# Fitting a nanobody to a bacterial DUF1330 protein

The starting design is a nanobody (VHH) that lies across the helices of a bacterial DUF1330 domain-containing protein, with its CDR3 loop reaching toward a neighbouring strand. All structures and binding outcomes here come from computation, and none has been measured.

Target sequence: MPAYVVITREKTRNQAQLDQYKELAPASFKDHPVVFRARHGRQEVLEGAASENILILEFPSYEEAQAWYQSQEYQEASKHRFQGGDYRIILTEGISAS

Starting binder: EVQLLESGGGEVQPGGSLRLSCAASGFTLSDYLMSWYRQAPGKQREWVSIISRKGRTLYAESVKGRFTISRDNAKNTLYLQMSSLRAEDTAVYYCARYDGDGENDDRGKIRLYWGQGTLVTVKP

Computed backbone of the complex, before any changes:
Amino acid sequence: MPAYVVITREKTRNQAQLDQYKELAPASFKDHPVVFRARHGRQEVLEGAASENILILEFPSYEEAQAWYQSQEYQEASKHRFQGGDYRIILTEGISAS
Amino acid sequence: EVQLLESGGGEVQPGGSLRLSCAASGFTLSDYLMSWYRQAPGKQREWVSIISRKGRTLYAESVKGRFTISRDNAKNTLYLQMSSLRAEDTAVYYCARYDGDGENDDRGKIRLYWGQGTLVTVKP
Repeated sequence: MPAYVVITREKTRNQAQLDQYKELAPASFKDHPVVFRARHGRQEVLEGAASENILILEFPSYEEAQAWYQSQEYQEASKHRFQGGDYRIILTEGISAS
Repeated sequence: EVQLLESGGGEVQPGGSLRLSCAASGFTLSDYLMSWYRQAPGKQREWVSIISRKGRTLYAESVKGRFTISRDNAKNTLYLQMSSLRAEDTAVYYCARYDGDGENDDRGKIRLYWGQGTLVTVKP
């Protein structure tokens, strides 16, 4: 069962902190087979809270997505994300394609 | 040919200090994310520290405040200054270059290029 992590940024508060997060966070994927399904493309908020940015990550399982999010390398990088902006991050189970 | 050569390992008493070096050849060290990992006997290799292309650093919680990652771009060398060493720091230490550009990589994949390792032993 694939899993998806949907990441939206509602507001930027400190661009220098976001720059550090962007610089350091990609290394966290080294041991996690991730596929980007949406990455900073054209977007439109049809209803609800504002979104400056959206990212959709696909992982091979819910547990793999959890392991990535909980990894020390990601957690240390994410401290800059917390300082840099207001985010909503949701992990959801997907549907098997077979 | 890309090479990473670690040195500086050895035996040390608890509370002691060591400085590990990783001499890089075949590439410019400051163009890549670089990291230290370690592997204790019977355990999985674990992340210790990273330095970004722009010189930003992160540390695993278990080493924060005791270890410092740095580099000397003129010598093309990565360092790990270790202090207040404990028995649980005993491991083979590896430097690693992150291969790939995760910021521009649509798939998010990053491969690592590893050195051969240097053994650090902290005596009980």

Residues are numbered sequentially along each chain, without an antibody numbering scheme. The binder's CDR2 covers target Q20, E23 and L24, while its framework residue W47 rests against target Q72, E73 and E76. Binder Y37, Y98, I110 and L112 gather around target K30. Each mutant is made from the baseline, the best binder up to that point, and compared with it.

## 1. R56Y

What happens when binder R56, a CDR2 residue lying against target Q20 and L24, becomes tyrosine?

Predicted affinity increases, and R56Y joins the baseline. Y56 keeps both contacts and also meets target E23. Its ring probably covers this helix surface better than a flexible arginine does.

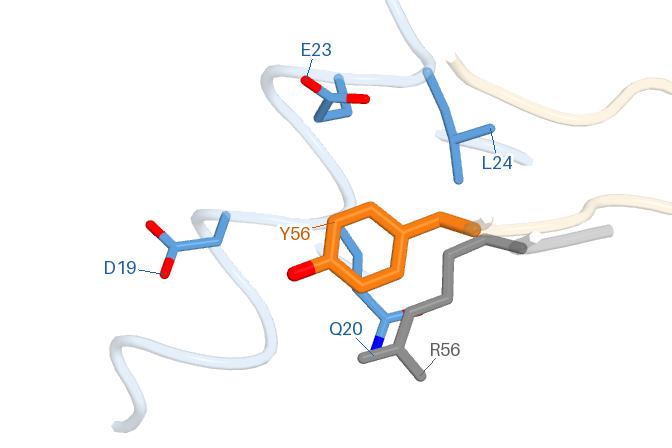
R56Y near target D19, Q20, E23 and L24, with the old side chain gray, the new one orange and target residues blue. Dashes in these pictures mark polar contacts in a single prediction; only those that persist from model to model count as bonds in the text.

## 2. R53H and L58K

In CDR2, R53 makes a backbone hydrogen bond with target E23, and L58 nestles among target L24, E76 and A77. How do histidine at 53 and lysine at 58 fare?

The mutant is far less likely to bind, by the model, and is set aside. It has no reliable placement on the target. Burying a charge beside target L24 and A77 is a plausible cost, although the histidine could also contribute.

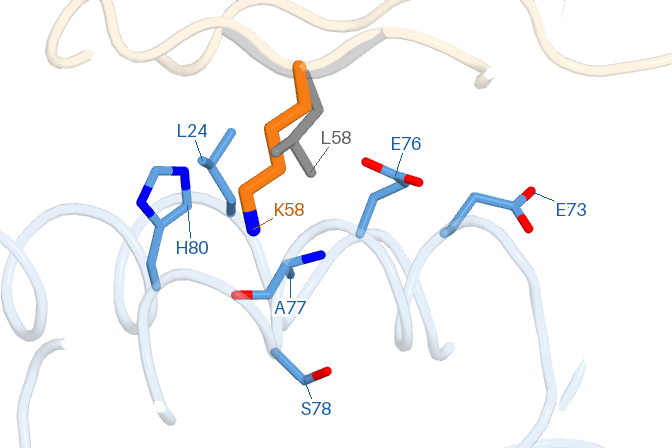
L58K among target L24, E73, E76 and A77.

## 3. S52N and D101F

Binder S52 sits against target E23 and hydrogen-bonds to it, while D101 in CDR3 grazes target P26. What if they become asparagine and phenylalanine?

Predicted affinity decreases sharply, so the baseline stands. No dependable complex emerges. Both replacements are larger, and either might crowd the helix.

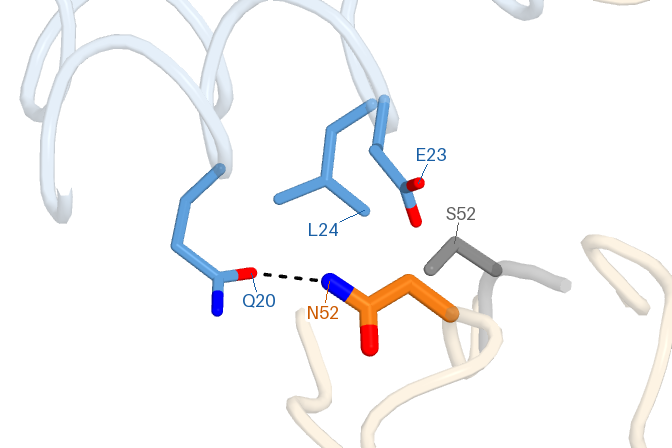
S52N beside target Q20, E23 and L24.

## 4. I110F

What does phenylalanine do in place of binder I110, which leans on target F29 and K30 from CDR3?

The prediction is about level, and isoleucine stays. F110 holds the same contacts and adds target P26, which suggests that the site has room for a ring but does not need one.

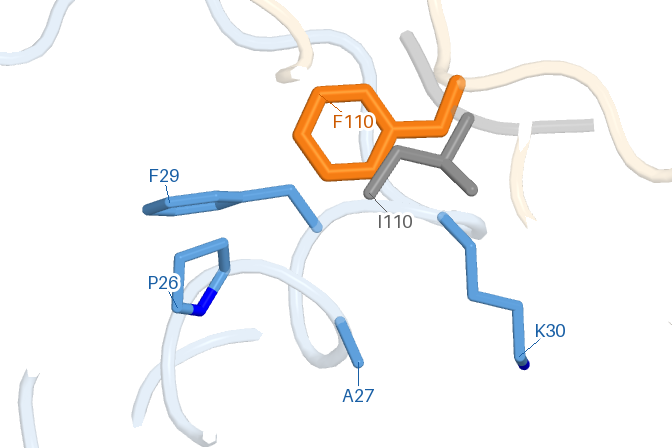
I110F with target P26, A27, F29 and K30.

## 5. K54F and Y98K

Binder K54 lies against target E23 and makes a backbone hydrogen bond with it, and binder Y98 covers target A27 and K30. What follows from phenylalanine at 54 and lysine at 98?

This mutant comes out far behind in the prediction and is dropped, its binding position uncertain. Y98K trades an aromatic surface for a positive charge near target K30, a likely penalty that cannot be separated from the effect of K54F.

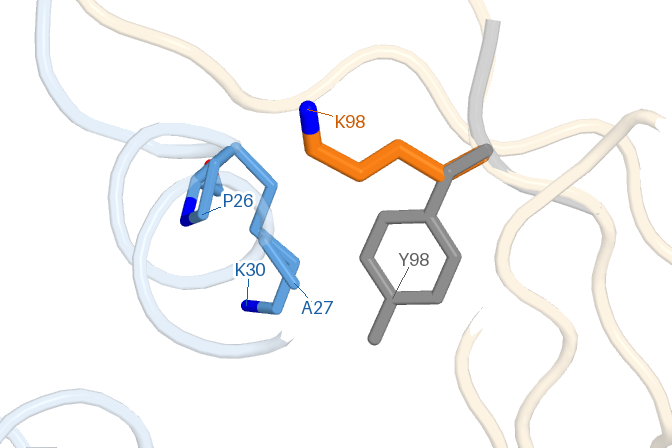
Y98K next to target P26, A27 and K30.

## 6. L33A and I50L

L33 in CDR1 rests on target A27, and I50 in CDR2 brushes target L24 and A27. How does the design respond to alanine at 33 and leucine at 50?

Predicted affinity is about the same, and neither edit is kept. A33 has no consistent contact, while L50 lightly meets target L24, A27 and E73. Either the contact at 33 matters little or the second edit makes up for it.

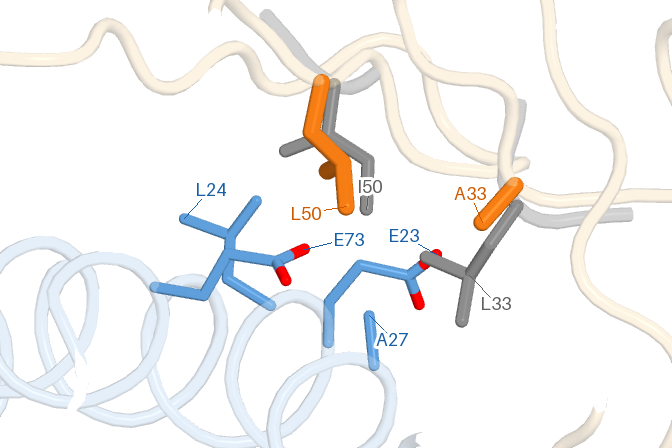
L33A and I50L near target E23, L24, A27 and E73.

## 7. S52Y and I110Q

What if tyrosine replaces binder S52, the hydrogen-bond partner of target E23, and glutamine replaces binder I110, beside target F29 and K30?

By the model, binding is much less likely, and the baseline is unchanged. The nanobody finds no convincing fit. Tyrosine may be too bulky at 52, and polar glutamine may be a poor neighbour for target F29.

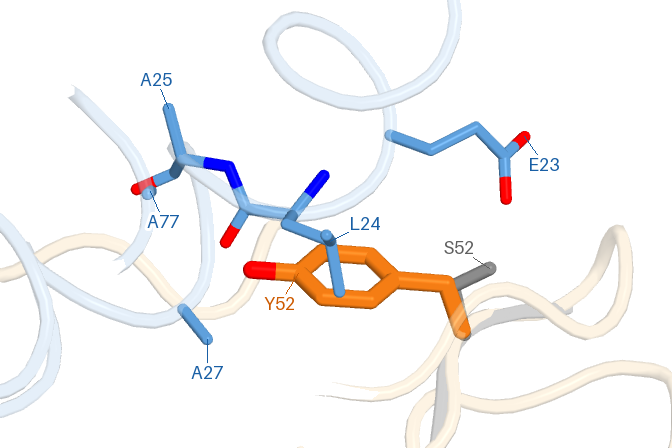
S52Y with target E23, L24 and A27.

## 8. G102D and E103A

In CDR3, G102 forms a backbone hydrogen bond with target R39, which binder E103 only skims. What comes of aspartate at 102 and alanine at 103?

The mutant comes out roughly even in the prediction and is not adopted. A103 now makes the backbone bond to target R39, and D102 has the glancing contact. The loop seems to exchange one interaction for its equivalent.

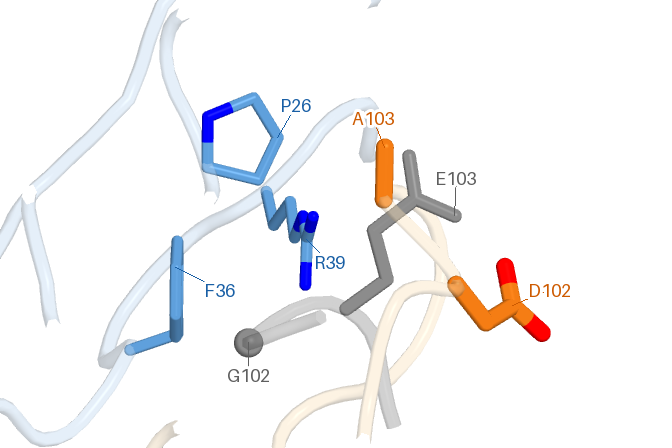
G102D and E103A near target P26, F36 and R39.

## 9. R107L

Binder R107 in CDR3 makes faint contact with target P33, V34 and V35. How does leucine compare?

It is about as likely to bind, by the model, so arginine remains. L107 only brushes target V34, probably burying too little surface for its hydrophobicity to count.

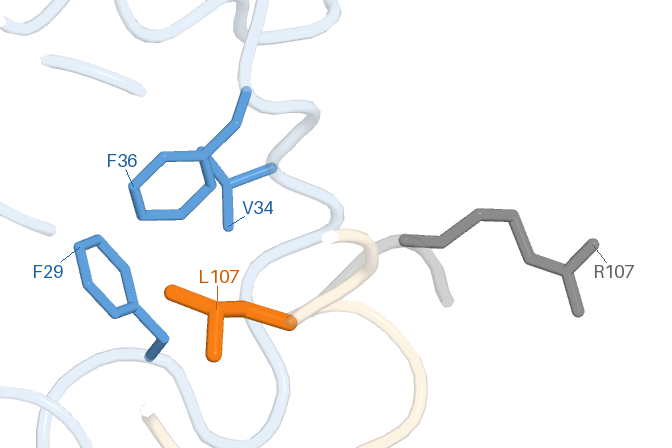
R107L near target F29, V34 and F36.

## 10. L33I

What happens if binder L33, in contact with target A27, becomes its isomer isoleucine?

Predicted affinity hardly moves, and the baseline keeps leucine. I33 also rests on target A27, so the different branching appears unimportant.

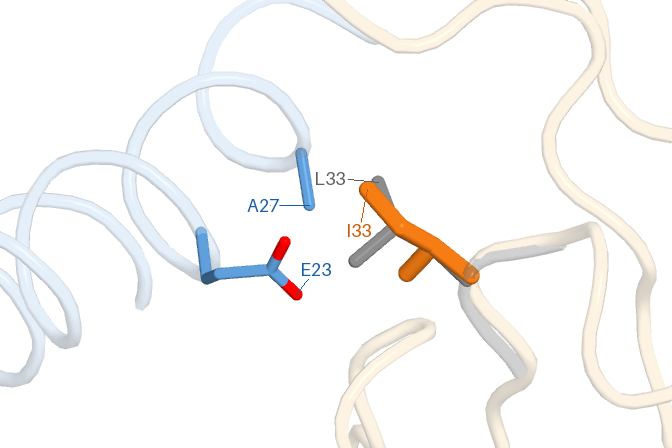
L33I beside target E23 and A27.

## 11. L33F and D101S

Binder L33 meets target A27, and binder D101 is just within reach of target P26. What do phenylalanine at 33 and serine at 101 bring?

The pair comes out far behind in the prediction, without a trustworthy bound structure, and is discarded. A ring may overfill a space that accepts alanine and isoleucine. Alternatively, aspartate may help shape CDR3, since mutant 3 also loses D101 and fares badly.

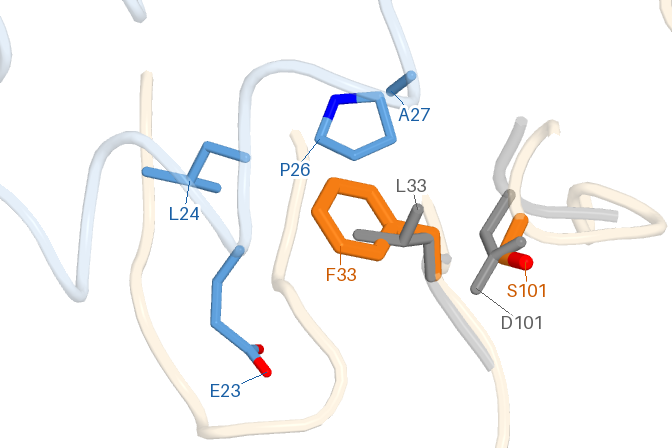
L33F and D101S with target E23, L24, P26 and A27.

## 12. S52G and G108K

Binder S52 hydrogen-bonds to target E23, and G108 in CDR3 pairs its backbone with that of target V34. What is the effect of glycine at 52 and lysine at 108?

Predicted affinity is essentially unchanged, and the edits are not carried forward. G52 merely grazes target E23 and L24, as K108 does target V34, while binder Y98 gains a hydrogen bond to target E73. That gain may offset the losses, but small size at 52 seems to matter more than the serine's hydroxyl.

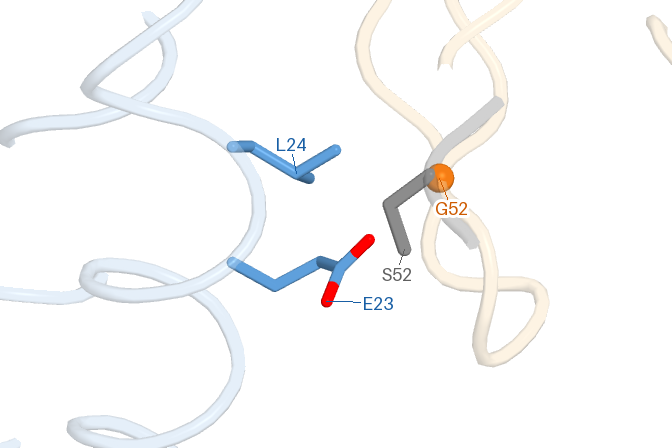
S52G beside target E23 and L24.

## 13. S52N and Y56S

How does CDR2 fare with asparagine replacing S52, bonded to target E23, and serine replacing Y56, spread over target Q20, E23 and L24?

The mutant is far less likely to bind, by the model, and is rejected. Its contacts cannot be assigned reliably. Losing the ring presumably uncovers the helix, and S52N, shared with mutant 3, again may crowd it.

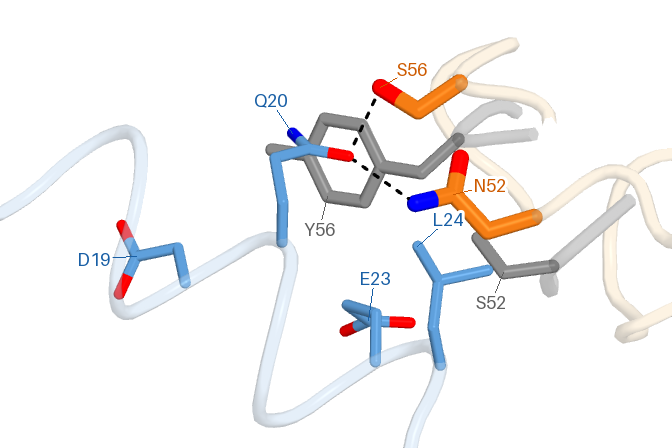
S52N and Y56S near target D19, Q20, E23 and L24.

## 14. G102F and D106T

In CDR3, G102 bonds through its backbone to target R39, and D106 has no lasting contact with the target. What if they become phenylalanine and threonine?

The mutant comes out ahead in the prediction and becomes the baseline. F102 keeps the bond and settles against target P26, while T106 hydrogen-bonds to the backbone of target V34. Binder N104 now lies against target F36, pairs backbones with it and bonds to target R39. Together the edits appear to seat the loop along the target's strand, though neither is tested alone.

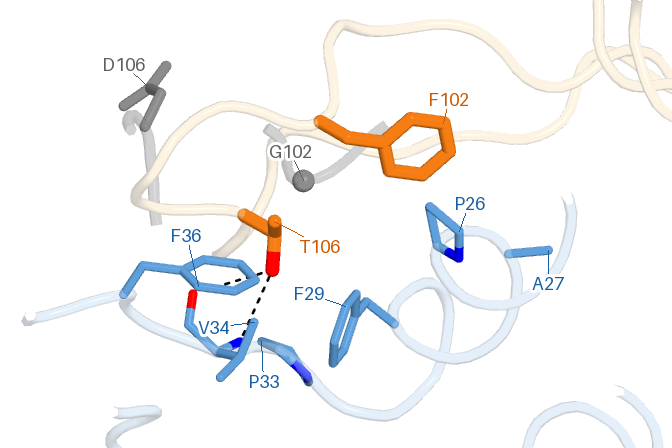
G102F and D106T with target P26, F29, V34 and F36.

## 15. Y59R and G108L

Y59 in CDR2 lightly touches target E76, and binder G108 has no regular partner in this baseline. What results from arginine at 59 and leucine at 108?

Predicted affinity increases, and both edits enter the baseline. R59 still only skims target E76, but L108 fits against target F29, V34 and F36 and pairs backbones with V34. Binder T106 takes over the backbone pairing with target F36 as binder N104 leaves it. Binder R53 and D105 gain backbone hydrogen bonds with target E23 and R39 respectively, while binder K64 loses its salt bridge to target E76. Covering the hydrophobic patch is a plausible explanation, but a contribution from Y59R cannot be excluded.

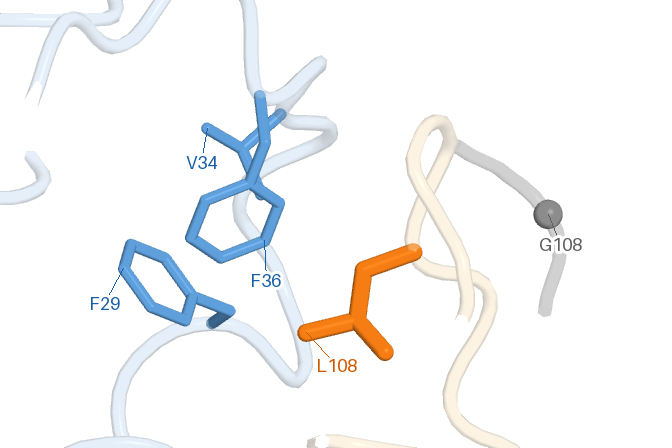
G108L with target F29, V34 and F36.

## 16. Y98R and R107I

Binder Y98 lies over target A27 and K30, and binder R107 now rests on target V35, near the like charge of target R37. How do arginine at 98 and isoleucine at 107 compare?

Predicted affinity decreases steeply, with no credible complex, and the baseline holds. Leucine was tolerated at 107 in an earlier baseline, so suspicion falls on placing a positive charge near target K30, as in mutant 5. Neither mutant isolates that change.

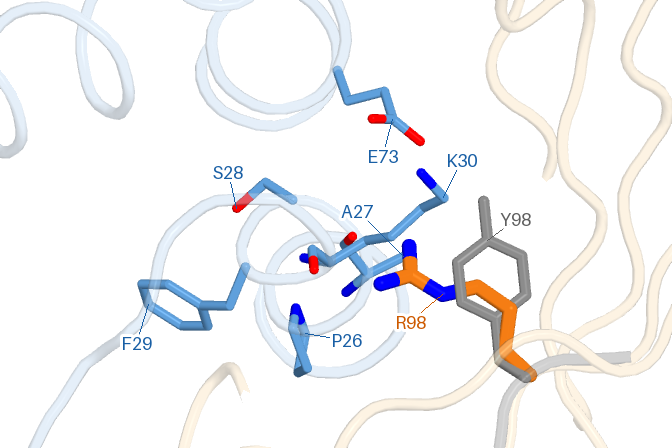
Y98R near target P26, A27, K30 and E73.

## 17. F102V and L108V

Binder F102 contacts target P26 and R39, and binder L108 covers target F29, V34 and F36. What does valine do at both positions?

The two designs are about level in the prediction, so F102 and L108 stay. Both backbone hydrogen bonds persist. V108 no longer reaches target F29, but V102 touches target F29 and F36 as well as P26. The two positions seem able to share the patch in more than one way.

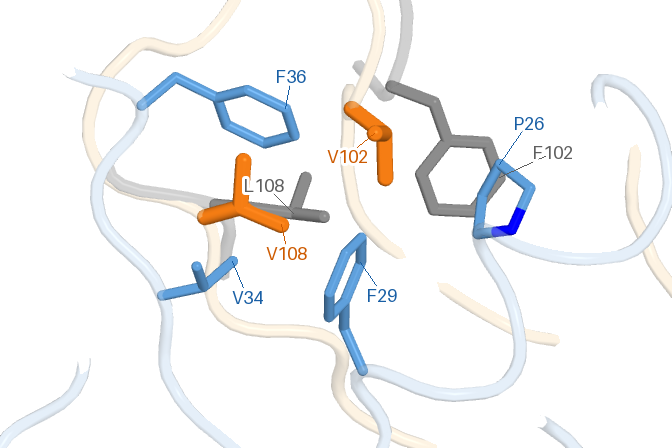
F102V and L108V with target P26, F29, V34 and F36.

## 18. S52H and T106V

Binder S52 hydrogen-bonds to target E23, and binder T106 pairs backbones with target F36. What happens with histidine at 52 and valine at 106?

The mutant comes out far behind in the prediction, has no well-defined position on the target, and is not kept. Valine could in principle make the same backbone bond, so crowding at 52 is the likelier cause, though threonine's hydroxyl may also matter.

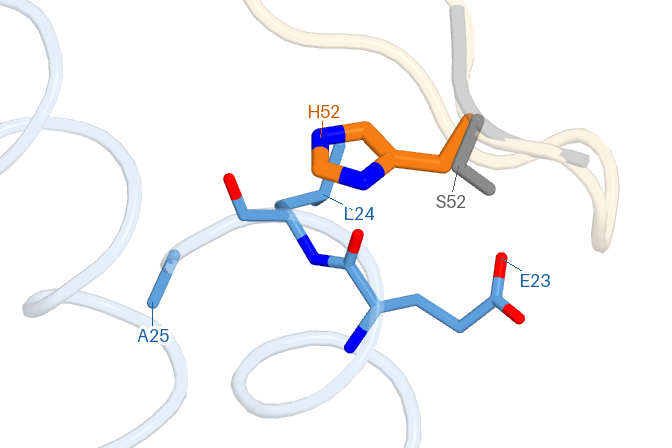
S52H beside target E23, L24 and A25.

## What the target asks of a binder

The best design overall is mutant 15, which carries R56Y, Y59R, G102F, D106T and G108L. It comes out far ahead of the start in the prediction, and its interface is modelled with confidence.

Final binder: EVQLLESGGGEVQPGGSLRLSCAASGFTLSDYLMSWYRQAPGKQREWVSIISRKGYTLRAESVKGRFTISRDNAKNTLYLQMSSLRAEDTAVYYCARYDGDFENDTRLKIRLYWGQGTLVTVKP

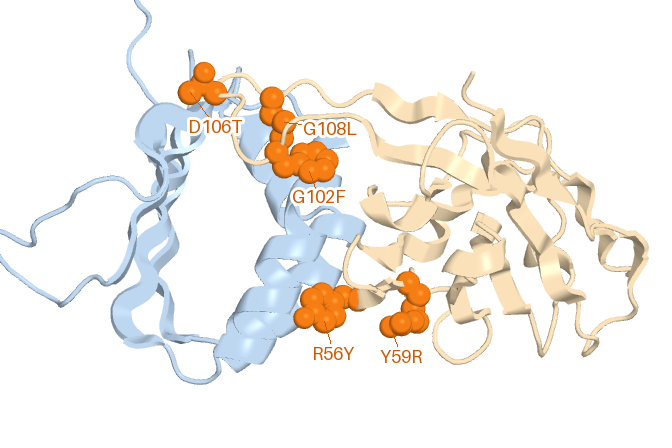
The whole final complex, with the target pale blue, the binder pale orange and side chains that differ from the start as orange spheres.

On the helices, the predictions favor tyrosine at binder position 56, over target Q20, E23 and L24, and a small residue, serine or glycine, at 52. The leading designs also keep binder L58 against target L24 and A77, and binder Y98 over target A27 and K30. Binder Y37, W47 and L112 make further contacts but are never varied.

Along the strand, the predictions favor a CDR3 that hydrogen-bonds through its backbone to target V34, F36 and R39. The preferred loop has threonine at 106 and hydrophobic side chains at 102 and 108, covering target P26, F29, V34 and F36. A pair of valines serves about as well there as the larger residues. Elsewhere, binder position 110 accepts isoleucine or phenylalanine, and 33 accepts aliphatic side chains.

The predictions disfavor mutants with a larger residue at binder position 52, a positive charge at 58 or 98, or a replacement for D101. Phenylalanine at 33, serine at 56 and glutamine at 110 are also suspect. All these cautions come from paired edits, and the best supported are those that recur with a clear chemical rationale: keep 52 small, and keep a positive charge out of 98, beside target K30.